Client: The target is a fungal-type protein kinase domain-containing protein from Agaricomycetidae, possibly just one domain of it.

Target sequence: MVVLNQEQKPVLIADIKDDRWANEPDKLLRADTQMCQRYDQMLPNCPIPRLYGLSLLGTSLRVYCGDKVTGEITPHFVGRPNVDRILPPDFLDGQWDLDILSLDGLKKMQEIIAYIKAEAANVVEQ

Starting minibinder: QPLFYAVPNEDDEDPPPPFSNPDEERAFRLAGLEVWKEEVLRNAPPEDRAYVLAQFARAEARLRSSPPIGLFLRRGGRVIVVPLDLLVLPQ

In silico complex, binder last:
Amino acid sequence: MVVLNQEQKPVLIADIKDDRWANEPDKLLRADTQMCQRYDQMLPNCPIPRLYGLSLLGTSLRVYCGDKVTGEITPHFVGRPNVDRILPPDFLDGQWDLDILSLDGLKKMQEIIAYIKAEAANVVEQ
Amino acid sequence: QPLFYAVPNEDDEDPPPPFSNPDEERAFRLAGLEVWKEEVLRNAPPEDRAYVLAQFARAEARLRSSPPIGLFLRRGGRVIVVPLDLLVLPQ
């Protein structure tokens, strides 16, 4: 899902996958790769200083942030090792560490949306 | 006034079912919001329960008055609804 402002500019990215993705290193790499592809497409057109991205594997959340000024995306992309097509069993393990069913998950969501609303209001007023 | 529009990704998994009418959609979203509320309350420290209850009461009221942009998440056969409008606080 992509959230757009009234000028059809991206202000939030959300990639939603089934919770079974969290158990497979190849799917974790695929989830990270797809998020990075979304940022390549959308960060240049983001009208606010930061473009947040939500990668959800069921209720396990990884928060991404793209900086419009620098073009940097965090967390940084971790590519497949060149030596072998088989990924280590712990590849990207623990990287979807925010539980949206937790108080911390709720507060993080509130923080992100408050930021987007505040910055989108500044764009409209200009 | 809605400031935002949601466009689904073609590769998003487990989308909500098509709704026959707005009342069915509202009921589905309220049920999913209740699931999220119950889980957050279960995980929250006792000192934070009043804060959580107040946030979800606000979210429920908004959801009853207008259909928000939201996330539909699935875990263990349960649908969890995260309405993005809940998270939009007054400035």

Consultant: All structures and binding outcomes here are computed, and none has been measured.

Client: True or false: F4L+V82I strengthens predicted binding to the target.

Consultant: False; predicted binding gets weaker. The binder's Phe4 spans the target's Val3, Asn5, Val11, Ile116 and Ala120, whereas leucine reaches only Val3. Ile82 keeps valine's contact with target Ile100, so losing the ring is the likelier cause.

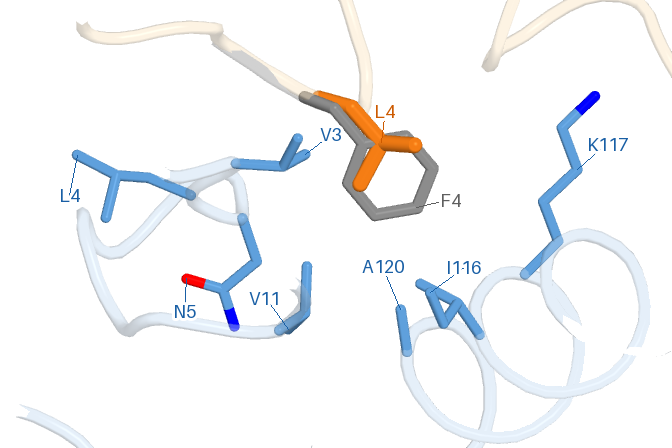
F4L beside target Val3, Val11, Ile116 and Ala120, with the old side chain gray, the new one orange and target residues blue. Each close-up shows one of several predicted models, with close polar atoms joined by dashes; the text counts only contacts that most of the models share.

Client: Does F4I+E39V+D48V make this a better binder in the predictions?

Consultant: No, a far worse one. Ile4 leaves the hydrophobic patch for target Leu4, Asn5 and Gln6, displacing binder Tyr5 from the last two, which suggests the strand slips. Val39 still meets target Leu101, but Val48 only grazes target Leu103, where aspartate rested.

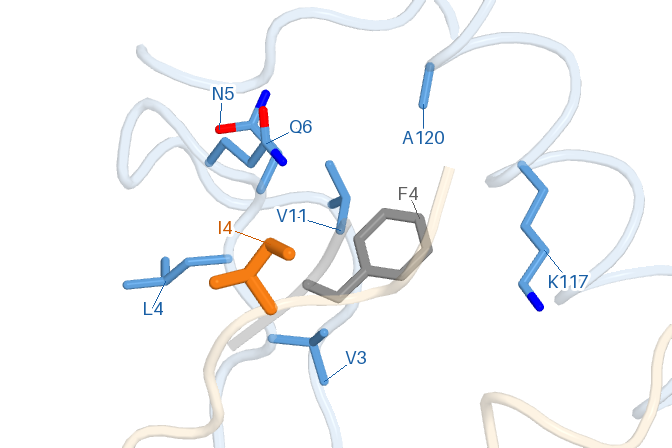
F4I with target Val3, Leu4, Asn5 and Gln6.

Client: Is the Y5F+D14G variant predicted to be better, worse or the same as the best design so far?

Consultant: About the same, so it is not kept. Phe5 preserves tyrosine's backbone pairing with target Leu4 and its packing against Asn5 and Gln6, so the hydroxyl looks dispensable. Gly14 removes a negative charge near target Asp18, but binder Glu13 loses two hydrogen bonds, perhaps offsetting that relief.

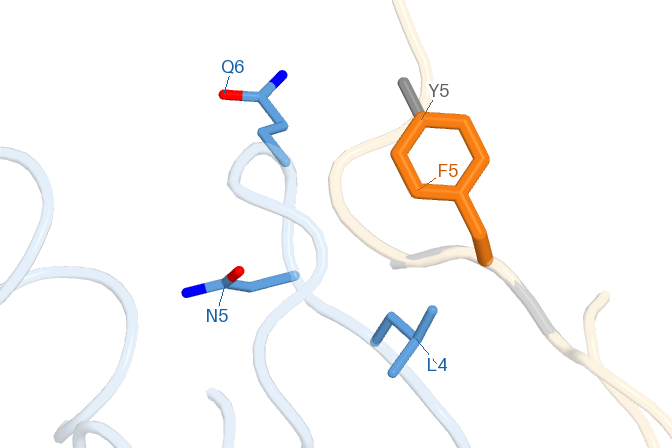
Y5F with target Leu4, Asn5 and Gln6.

Client: Predict the consequence of P2Y+R74V for target engagement.

Consultant: Probably much weaker engagement. Tyr2 loses proline's backbone hydrogen bond to target Gln6, while position 74 hardly meets target Gly58 before or after. Binder Asp12 and Glu13 also lose hydrogen bonds to target Ile16, though the local contacts don't explain why.

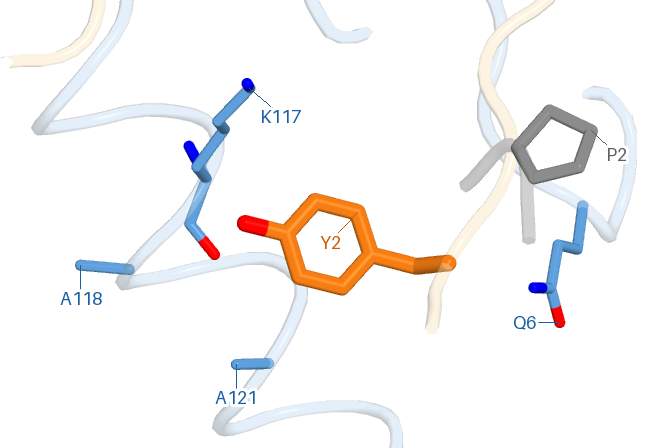
P2Y near target Gln6 and Lys117, with the old binder overlaid on the new pose.

Client: Would you expect P2D+Y5I to loosen the binder's hold?

Consultant: Yes, the predicted hold loosens. Asp2 trades the hydrogen bond to target Gln6 for a salt bridge with Lys117. Ile5 keeps the backbone pairing but loses contact with target Asn5 and Gln6. Since phenylalanine keeps those contacts, a ring may suit this spot.

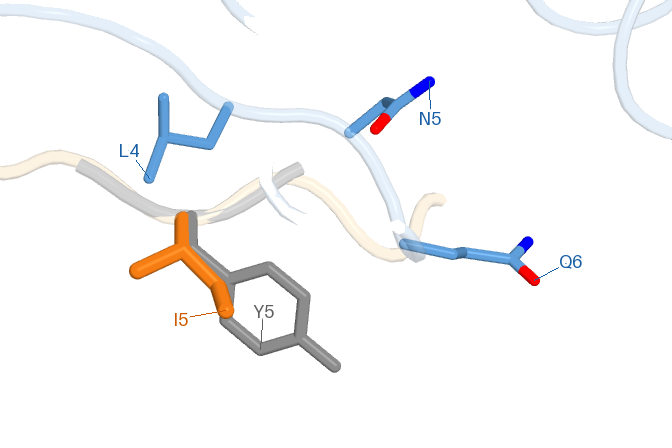
Y5I with target Leu4, Asn5 and Gln6.

Client: True or false: F4W+L73Q improves predicted binding.

Consultant: False; it is predicted to be far weaker, with no reliable bound arrangement. Tryptophan may be too bulky for Phe4's site, and glutamine puts a polar group where binder Leu73 meets the target's hydrophobic Ile16, Leu56 and Ile100. Either could be responsible.

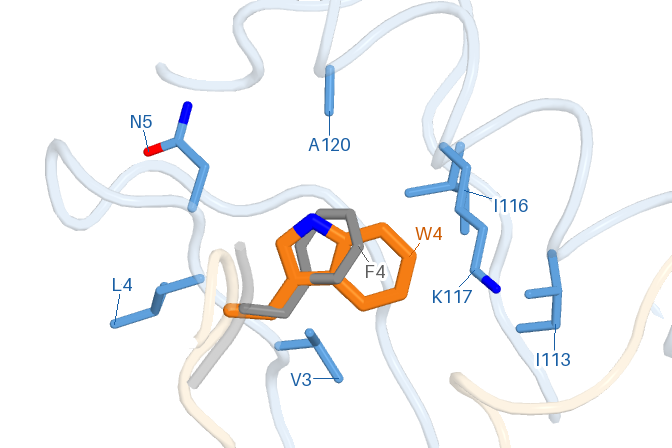
F4W near target Val3, Ile116 and Ala120, in an uncertain pose.

Client: Does Y5F+N9M make a better binder?

Consultant: No, the prediction is far worse. The binder's Asn9 hydrogen-bonds to target Asp15 and the backbone of Met1 and Ala14. Methionine only packs, against target Met1, Val2 and Arg38, and the adjoining binder loop loses hydrogen bonds too. Phe5 again keeps its contacts, making N9M the main suspect.

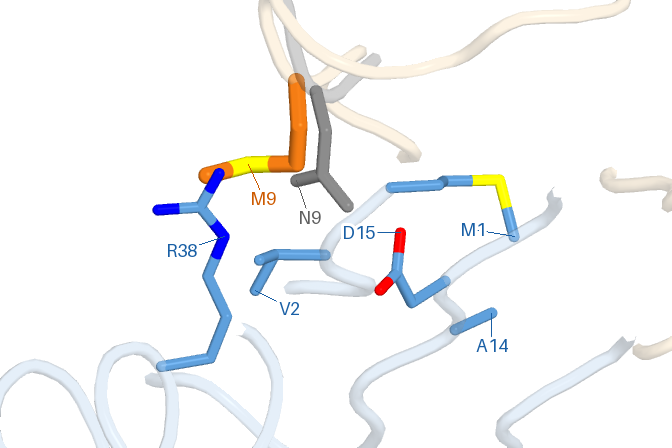
N9M with target Met1, Ala14, Asp15 and Arg38.

Client: Is N43R+D85N better, worse or the same?

Consultant: Better in the predictions, and it becomes the best design so far. The binder's Asn43 hydrogen-bonds to the backbone of target Leu101; arginine instead lies against that leucine and forms a salt bridge with Asp99. Position 85 goes from no stable contact to brushing target Lys117. The charge pair plausibly explains the gain, though neither change appears alone.

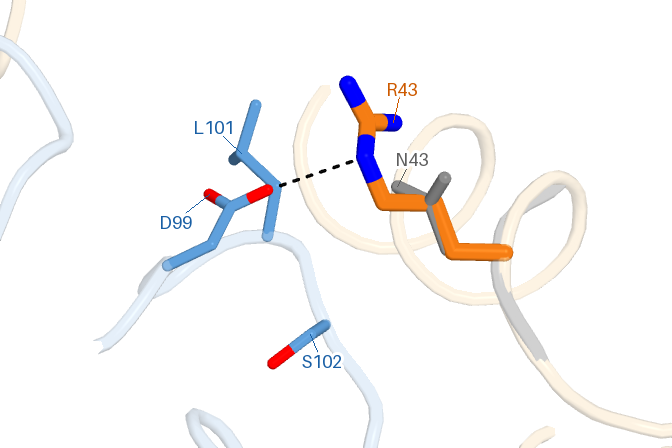
N43R with target Asp99, Leu101 and Ser102.

Client: Predict the consequence of N9R+D48S+N85I.

Consultant: Probably weaker engagement. Arg9 gains a hydrogen bond to target Gln41, but gives up asparagine's network and brings positive charge close to target Arg38. Ser48 nearly loses target Leu103, and Ile85 no longer brushes target Lys117.

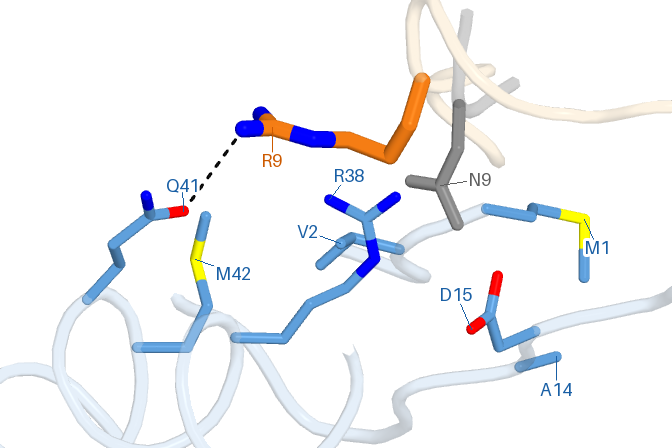
N9R with target Asp15, Arg38 and Gln41.

Client: Would you expect D14N+W36Y to loosen the hold?

Consultant: No, the predicted hold tightens, and both changes carry forward. Asn14 removes a negative charge beside target Asp18. Tyr36 stays on target Leu101, but here lacks tryptophan's Leu106 contact and hydrogen bond to the Ile100 backbone. Reduced repulsion may help, yet the variant with Gly14 also removes that charge without a gain, so the explanation is incomplete.

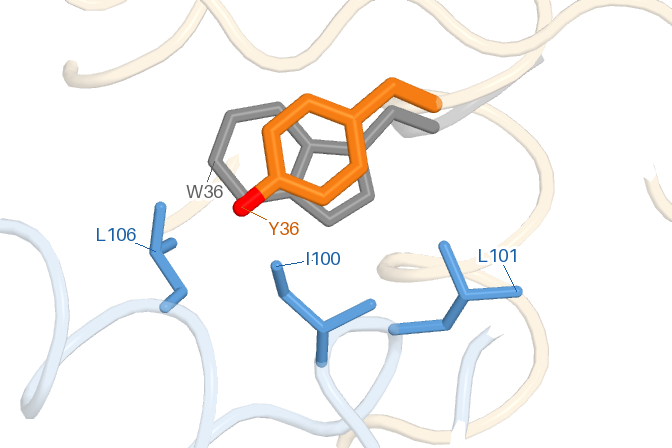
W36Y with target Ile100, Leu101 and Leu106.

Client: True or false: L3N+L84A strengthens predicted binding.

Consultant: False; it weakens. Asn3 still touches target Gln6 but loses the backbone pairing that leucine has with it in the best design so far. Ala84 remains against target Ile113, presumably covering less of it than leucine does.

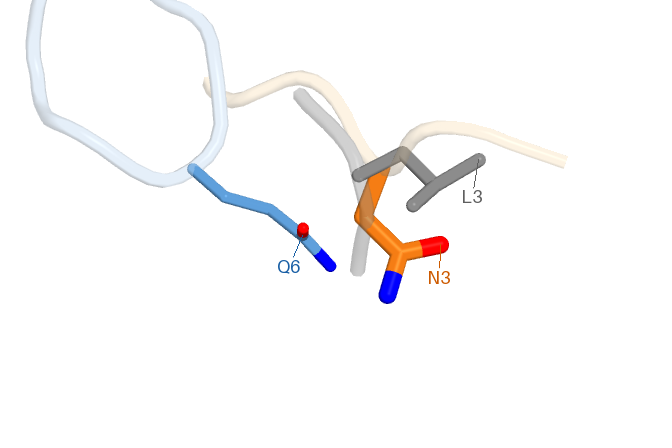
L3N with target Gln6.

Client: Does N9W+I80W make a better binder?

Consultant: No, a worse one in the predictions. Trp9 adds contacts with target Val2, Ile13 and Met42 and still hydrogen-bonds to Ala14, but loses the bond to Asp15. Binder Asp11 and Asp12 lose hydrogen bonds too. Trp80, like isoleucine, rests on target Leu101. Extra bulk seems a poor substitute for the loop's polar fit.

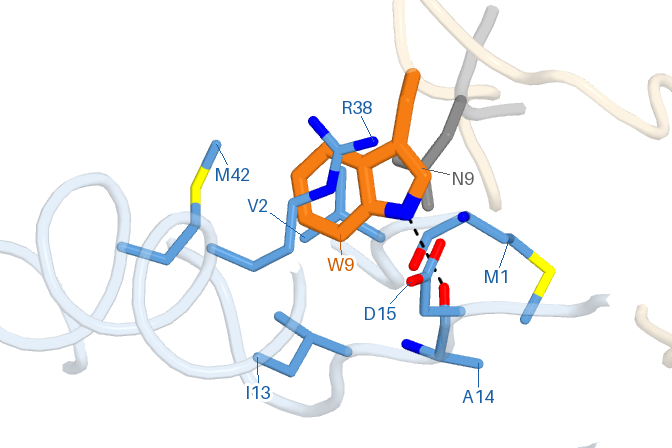
N9W with target Ile13, Ala14, Asp15 and Met42.

Client: How does F72L+L87W compare with the best design so far?

Consultant: It is predicted to be about the same, and is not kept. Position 72 only skims target Ile16 with either residue. Trp87 gives up leucine's packing on target Ile113 and Ile116 and just brushes Lys117, while binder Leu86 settles against that lysine. This edge appears forgiving.

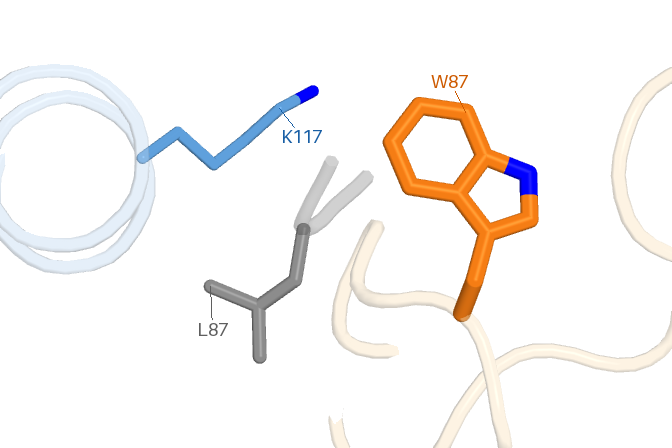
L87W near target Lys117, with the old binder overlaid on the new pose.

Client: Predict the consequence of L63I+P68V+V88T.

Consultant: Probably stronger engagement, and all three carry forward. None of these positions makes lasting contact with the target before or after. Binder Leu86 gains packing against target Lys117, but it also does so in the previous variant, so the contacts don't explain the improvement.

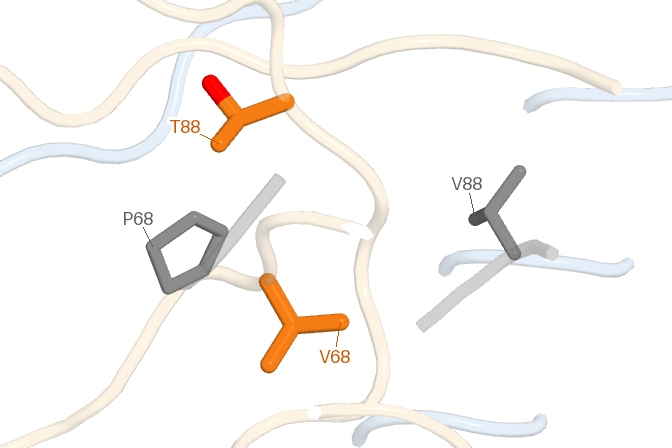
V88T and P68V, with the old binder overlaid on the new pose and no target residue near enough to draw.

Client: Would you expect A6V+E13L to loosen the hold?

Consultant: Yes, it loosens in the predictions. Val6 meets target Met1 just as alanine does. Binder Glu13, however, hydrogen-bonds to target Trp21 and the backbone of Ile16 and Asp18, and leucine retains only its packing against Lys17. Nearby binder residues lose hydrogen bonds too, suggesting that glutamate anchors the loop.

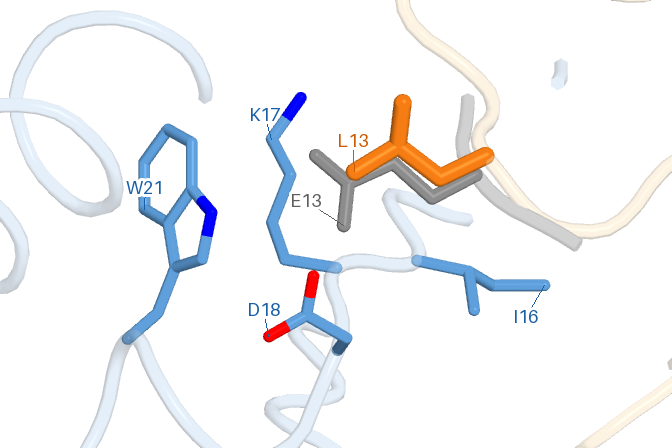
E13L with target Ile16, Lys17, Asp18 and Trp21.

Client: True or false: F4H+D11A+Q55E strengthens predicted binding.

Consultant: False; predicted binding falls. The more polar His4 leaves phenylalanine's hydrophobic site for target Leu4 and Asn5. Ala11 forfeits aspartate's salt bridges to target Lys17 and Arg38. Glu55 keeps glutamine's hydrogen bond to target Gln110 but loses Leu106. Any of these could contribute.

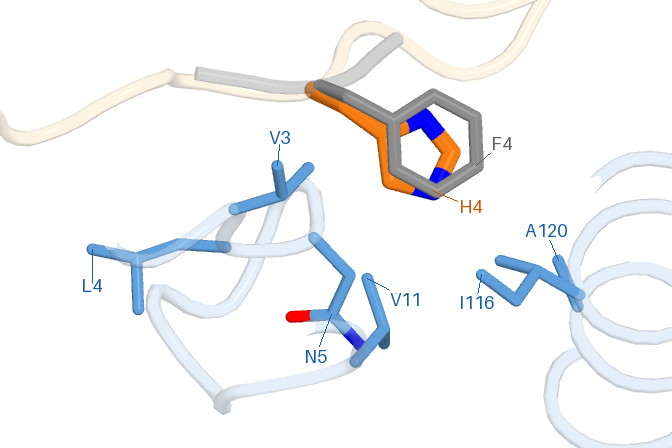
F4H with target Val3, Leu4, Asn5, Val11, Ile116 and Ala120.

Client: Does L73A+I80R make a better binder?

Consultant: No, it is predicted to be far worse. Alanine is too short to bridge target Ile16, Leu56 and Ile100 as leucine does, and only grazes Ile100. Arg80 loses isoleucine's contact with target Leu101. Both changes remove hydrophobic packing from the same region, which likely explains the drop.

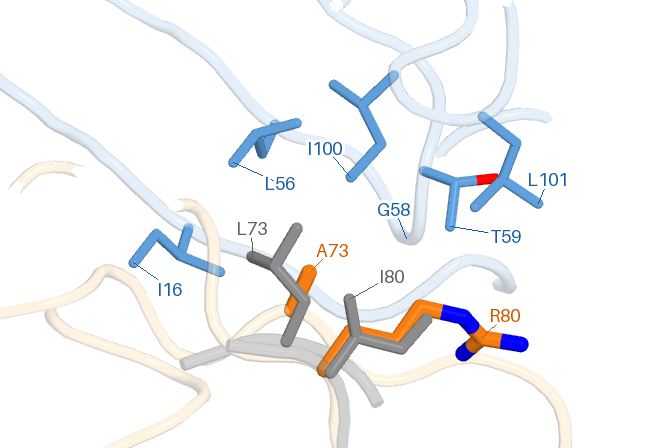
L73A and I80R with target Ile16, Leu56, Ile100 and Leu101.

Client: Which design comes out best overall?

Consultant: The one carrying D14N+W36Y+N43R+L63I+P68V+D85N+V88T. It is predicted to bind far better than the start, with a confidently modelled interface.

Final sequence: QPLFYAVPNEDDENPPPPFSNPDEERAFRLAGLEVYKEEVLRRAPPEDRAYVLAQFARAEARIRSSPVIGLFLRRGGRVIVVPLNLLTLPQ

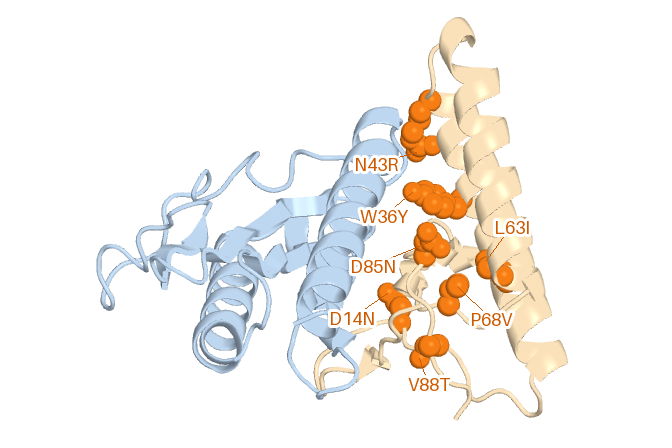
The final complex, with the target pale blue, the binder pale orange and the changed side chains as orange spheres.

Client: What does this target want from a binder?

Consultant: The predictions favor a strand whose residues 5 and 7 pair with target Leu4 and Val2, with an aromatic ring at 5. Just before it, they favor Phe4 across the target's Val3, Val11, Ile116 and Ala120.

In the following binder loop, they favor polar side chains: Asn9 for its hydrogen bonds, Asp11 facing target Lys17 and Arg38, and Glu13 reaching target Trp21. Position 14, beside target Asp18, is neutral in the best design.

They also favor hydrophobic cover, with binder Leu73 on target Ile16, Leu56 and Ile100, and binder Tyr36, Val40, Ile80 and Val82 around target Ile100, Leu101 and Leu106. At the rim, binder Arg43 pairs with target Asp99, while binder Tyr51 and Gln55 hydrogen-bond to target Gln110.

They argue against replacing Phe4, putting bulk or positive charge at 9, removing the acids at 11 and 13, or making 73 small or polar. Because every variant combines changes, these preferences for individual positions remain inferences.